Client: The site on this MarR family transcriptional regulator from Bacteroidota is largely helical, with leucines lying among acidic and basic side chains. How does a nanobody cover the greasy parts while accommodating the charges beside them?

Target: MEEKNNYQECCMYFTANSLTRYINTMADNAFRPTGLAPSYGHLMMILIEEPGLTQNELSARMNVKASTMTRFLEKLIAQNYAERVQEGRSMHVYPTDSGKALHDPILKALSDLHKNYCDVLGKEVAEKMIADMAIANRKLGE

Starting nanobody: QVQLQESGGGLVQAGGSLRLSCAASGSIFDFNVEGWYRQAPGKQREFVAISFFGLISYAGSVKGRFTISRDNAKNTVYLQMNSLEPEDTAVYYCNVLDGSFFYWGQGTQVTVSA

Consultant: Burying nonpolar surface is generally favorable, but burying a charge without a partner is costly. All structures and outcomes here come from computer prediction, with nothing measured in the laboratory. Numbering is sequential along each chain, without an antibody scheme.

At the start, the binder's CDR2 lies against target L107, L110, S111 and H114 and reaches E49, while CDR3 meets D104 and K108. Framework Y37, F47 and Q44 add contacts around target H103, D104, E49 and D97. Each design is compared with the baseline, the best one so far.

Client: What does F102L do in CDR3?

Consultant: It is expected to hurt. The binder's F102 rests against target D104, and with leucine there is no reliable pose to examine. Leucine keeps the hydrophobicity, so the missing ring may be what matters.

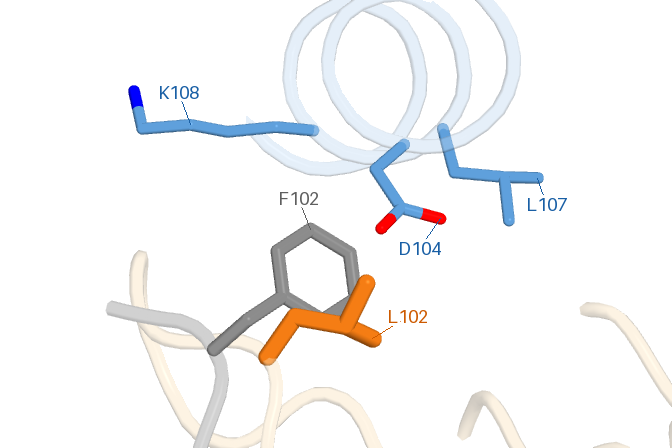
F102L near target D104, L107 and K108, with the old side chain gray, the new one orange and target residues blue. Here and below, any dashes link polar atoms that lie close in one sampled model; the text follows the consensus of the predictions, so the two can differ.

Client: And F102R at the same position?

Consultant: This is also predicted to bind worse. Arginine could in principle pair with target D104, but the packing of F102 gives way to an uncertain pose. A positive charge is apparently no replacement for the ring, so F102 stays.

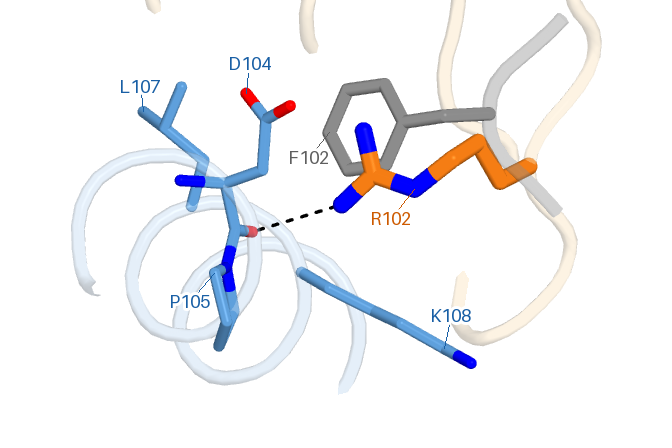
F102R with target D104, P105, L107 and K108.

Client: What about V33M in CDR1, with L97H and S100H in CDR3?

Consultant: The design is a predicted loss. In the baseline, L97 lies against target K108, while V33 and S100 only graze S111 and K108, respectively. The variant cannot be placed with confidence, and no single substitution can be blamed.

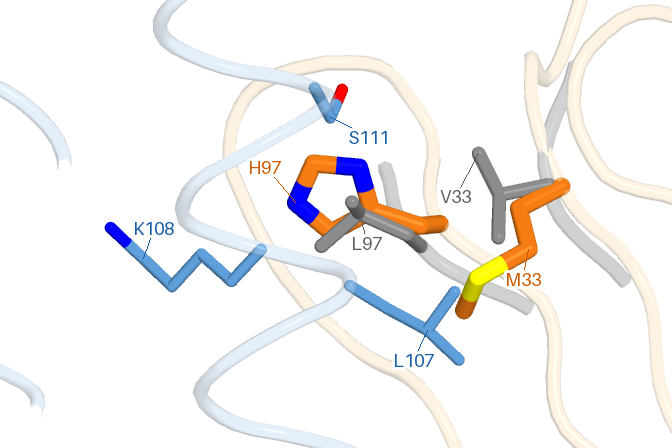
L97H and V33M laid onto the baseline's pose, with target L107, K108 and S111.

Client: How does F102H fare?

Consultant: Predicted binding is about unchanged, so the baseline stands. Histidine keeps the packing against target D104 and adds a hydrogen bond to it. Elsewhere contacts are traded: for example, binder L97 gains target S111 as F52 loses it. Taken with leucine and arginine, this suggests that position 102 needs an aromatic ring, which can be polar.

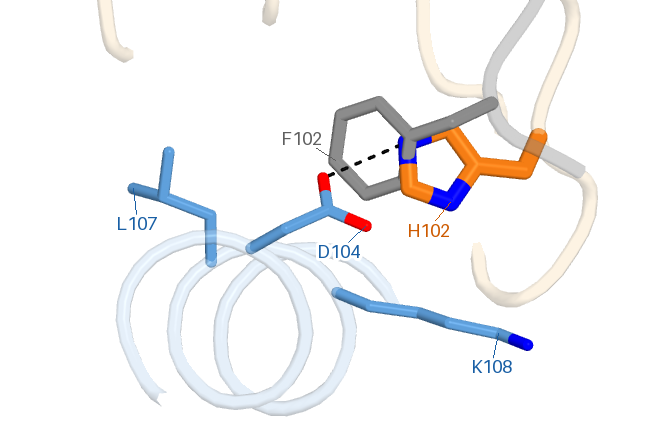
F102H with target D104, L107 and K108.

Client: What happens with F31D in CDR1 and F53Y in CDR2?

Consultant: Together they are predicted to bind more tightly. F31 has no consistent partner, whereas D31 forms a salt bridge with target K115. Y53 preserves the ring contact with target H114, and also packs against and hydrogen-bonds to S111. Both supply polar partners for polar target residues, though their shares cannot be separated. This becomes the baseline.

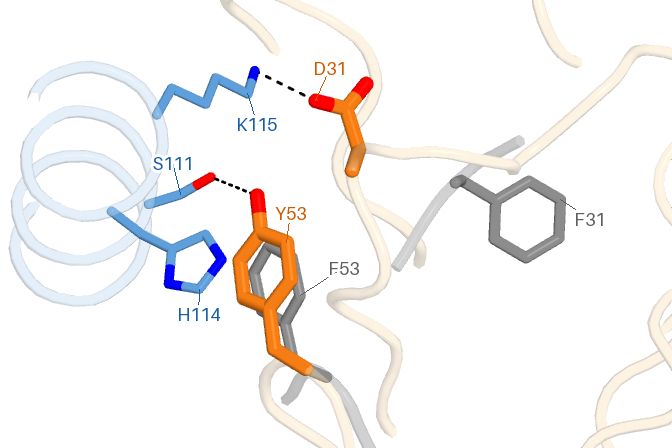
F53Y and F31D with target S111, H114 and K115.

Client: Suppose I50P and Y53K go into CDR2, and G99Q into CDR3?

Consultant: That design is expected to be a much weaker binder. It gives up I50, which covers target L107, and Y53, which engages S111 and H114; G99 only brushes K108 and K115. No dependable pose remains. Proline may distort the backbone, and lysine lacks the ring, but these are guesses about a combined change.

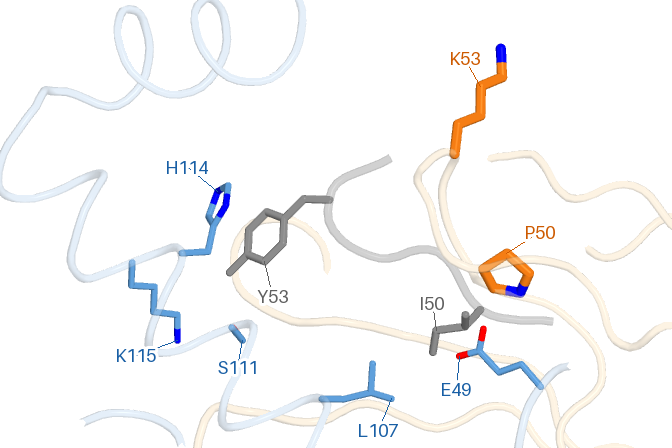
Y53K and I50P laid onto the baseline's pose, with target E49, L107, S111, H114 and K115.

Client: What about S100G alone?

Consultant: It brings a large predicted loss, with no trustworthy pose. The binder's S100 makes only glancing contact with target K108, so lost contacts hardly explain the size. Glycine may leave CDR3 too flexible to hold its shape.

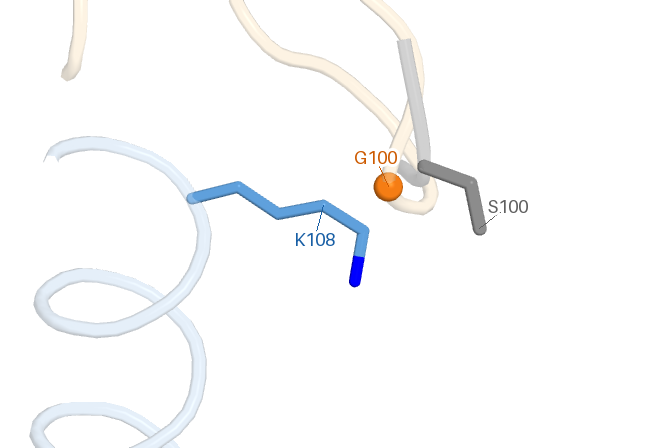
S100G beside target K108.

Client: And S57R in CDR2?

Consultant: This one is expected to help. Serine hydrogen-bonds to target E49, whereas arginine forms salt bridges with both E49 and E50. Binder N95 also gains a hydrogen bond to target D104. Pairing with the acidic patch seems to outweigh the nearby like charge of target R61. R57 joins the baseline.

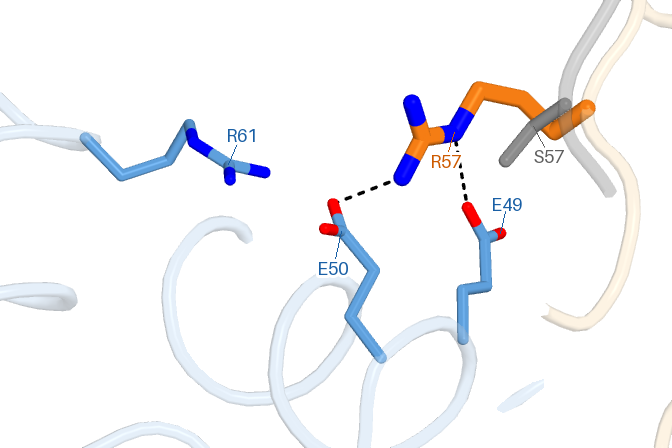
S57R with target E49, E50 and R61.

Client: How does N32L in CDR1 turn out?

Consultant: It is predicted to bind far more weakly. Neither side chain has a stable contact with the target, so the effect looks indirect. Binder D31 loses its salt bridge to K115, F52 leaves L107, and N95 loses its hydrogen bond to D104, although R57 and L97 gain some packing. Asparagine may help set the shape of CDR1, and it stays.

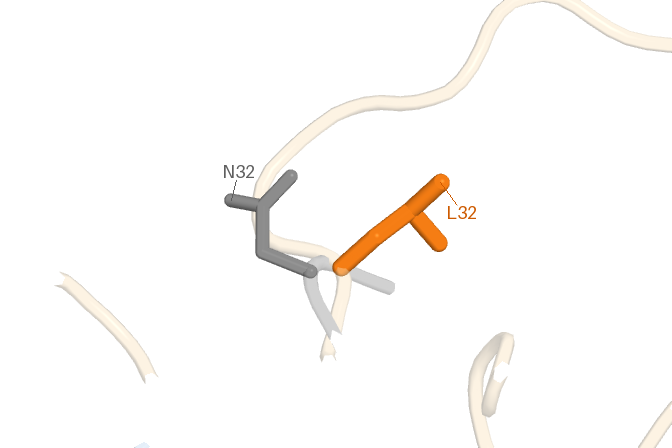
N32L, with no target residue close enough to be drawn.

Client: What if V33L, I50L and F52L come together?

Consultant: They are expected to hurt. L33 reaches target L107, and L50 covers it as isoleucine does. L52 keeps target L110 and S111 but loses the hold that F52 has on L107. Binder F102 also leaves L107, Q44 loses its packing on D97, and N95 its bond to D104. The design is set aside, without showing which leucine is responsible.

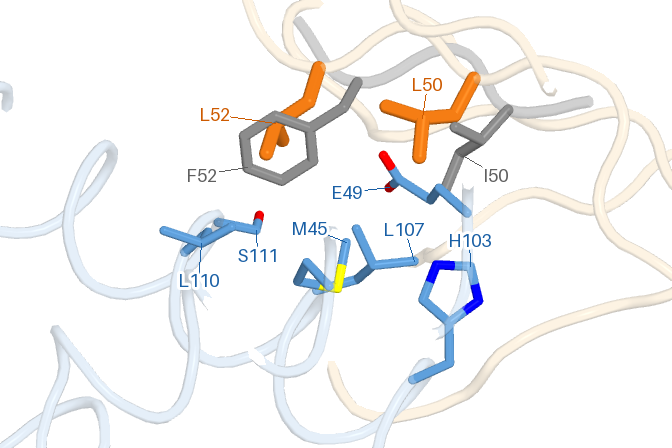
F52L and I50L with target M45, E49, H103, L107, L110 and S111.

Client: And I50L with D98E and S100Q in CDR3?

Consultant: That combination is a predicted gain and becomes the baseline. L50 still sits on target L107, and position 98 has no lasting contact either way. Where serine only skims target K108, Q100 packs against it and makes a hydrogen bond. Binder R57 also adds packing on E49. Glutamine's longer reach is a plausible cause, but it is not tested alone.

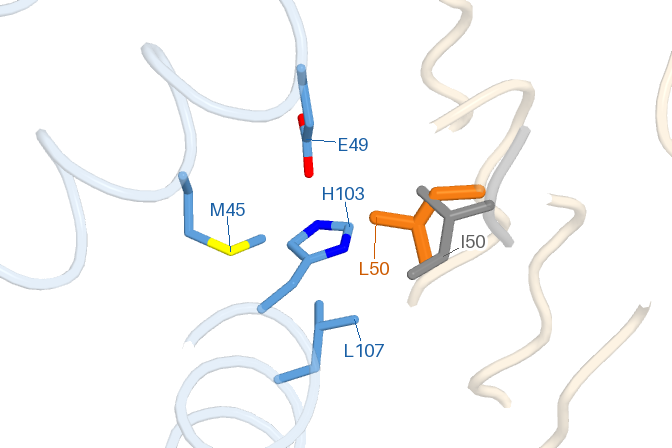
I50L with target M45, E49, H103 and L107.

Client: What does F52L do by itself?

Consultant: The design is predicted to bind worse. F52 spans target L107, L110 and S111, while leucine retains only L110. Binder Q44 also loses its packing on D97, and moving R57 away from target R61 evidently does not compensate. The broad ring seems to cover this stretch of helix better, and may account for some of the predicted loss with the three leucines.

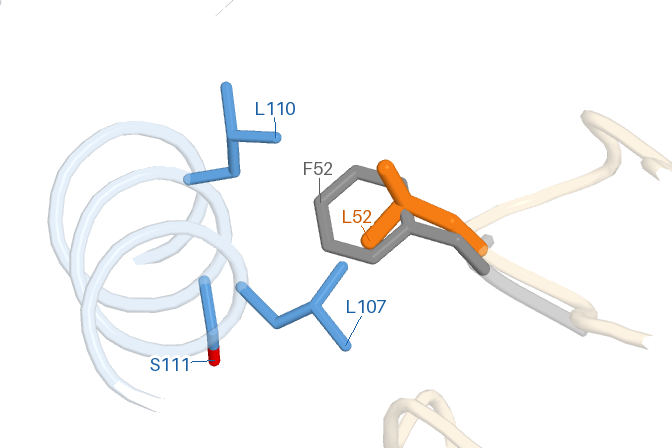
F52L with target L107, L110 and S111.

Client: What about L50M?

Consultant: Expect a weaker binder, on this prediction. Both side chains pack against target L107, so the contacts do not explain it. Branched isoleucine or leucine may fit more snugly than flexible methionine. L50 stays.

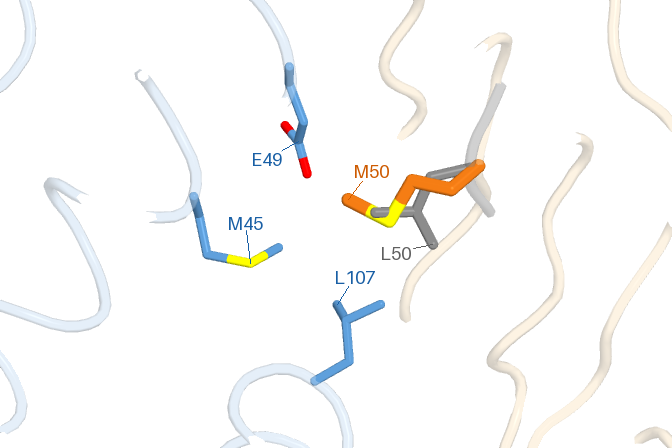
L50M with target M45, E49 and L107.

Client: How about V33L and E34V in CDR1, with G54L in CDR2?

Consultant: These are predicted to bind better, and all are carried forward. Position 33 touches target L107 before and after, while 34 and 54 have no persistent contact in either form. The changes appear elsewhere: binder F52 reaches target H114, and Y53 reaches E127 and I130. Meanwhile the D31 salt bridge to K115 disappears, as do hydrogen bonds from Y37 to H103 and Q44 to D97. Wider aromatic packing may outweigh those polar contacts, but no one substitution can take the credit.

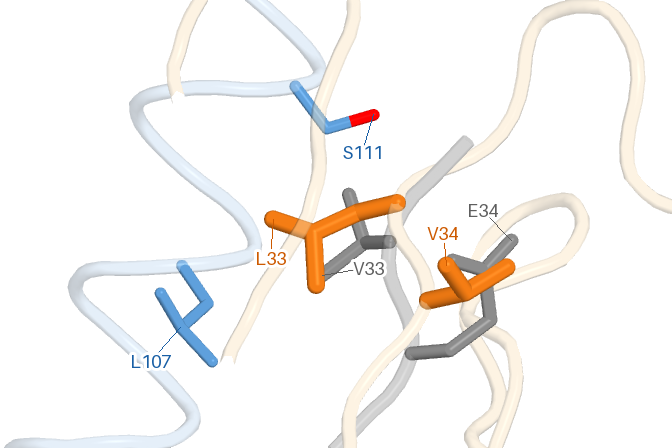
V33L and E34V with target L107 and S111.

Client: And D31R with L33V?

Consultant: The pair gives a predicted loss, so the baseline is kept. Binder D31 only just reaches target K123, and R31 instead brushes S111 and H114. V33 still contacts L107, and R57 regains a salt bridge with E50. The contacts offer no clear explanation; a positive charge near target lysines or a smaller side chain on L107 could each contribute.

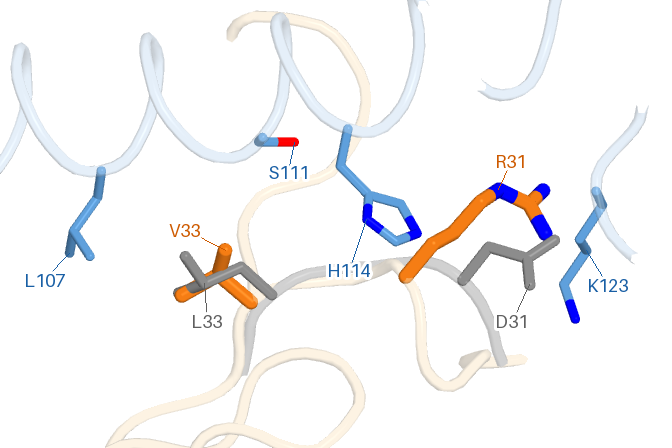
D31R and L33V with target L107, S111, H114 and K123.

Client: Which design is best overall?

Consultant: The one carrying F31D, V33L, E34V, I50L, F53Y, G54L, S57R, D98E and S100Q. It is predicted to bind far better than the start, and its interface is modelled with confidence.

Final nanobody: QVQLQESGGGLVQAGGSLRLSCAASGSIFDDNLVGWYRQAPGKQREFVALSFYLLIRYAGSVKGRFTISRDNAKNTVYLQMNSLEPEDTAVYYCNVLEGQFFYWGQGTQVTVSA

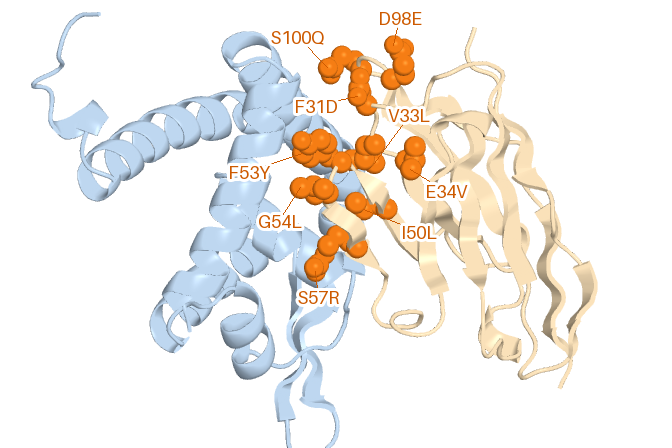
The final complex, with the target pale blue, the binder pale orange and side chains that differ from the start as orange spheres.

Client: So what does this target want from a binder?

Consultant: The predictions favor aromatic rings along its helical face: binder F52 on target L110, S111 and H114, Y53 on H114, E127 and I130, and F102 on D104, L107 and K108, where histidine does about as well. Framework Y37 and F47 cover target H103. The favored designs keep branched hydrophobic residues at binder positions 33 and 50, near target L107, and L97 against K108.

Around that core, they favor polar partners. Binder R57 pairs with target E49, which also makes a backbone hydrogen bond with binder G60. Q100, which arrives with other substitutions, hydrogen-bonds to target D112 and, through a backbone contact, to K108. D31 is retained, though its salt bridge is not.

The predictions argue against leucine at 52 or 102, arginine at 102, methionine at 50 and glycine at 100. They also favor keeping N32, which seems to matter even without a steady contact of its own.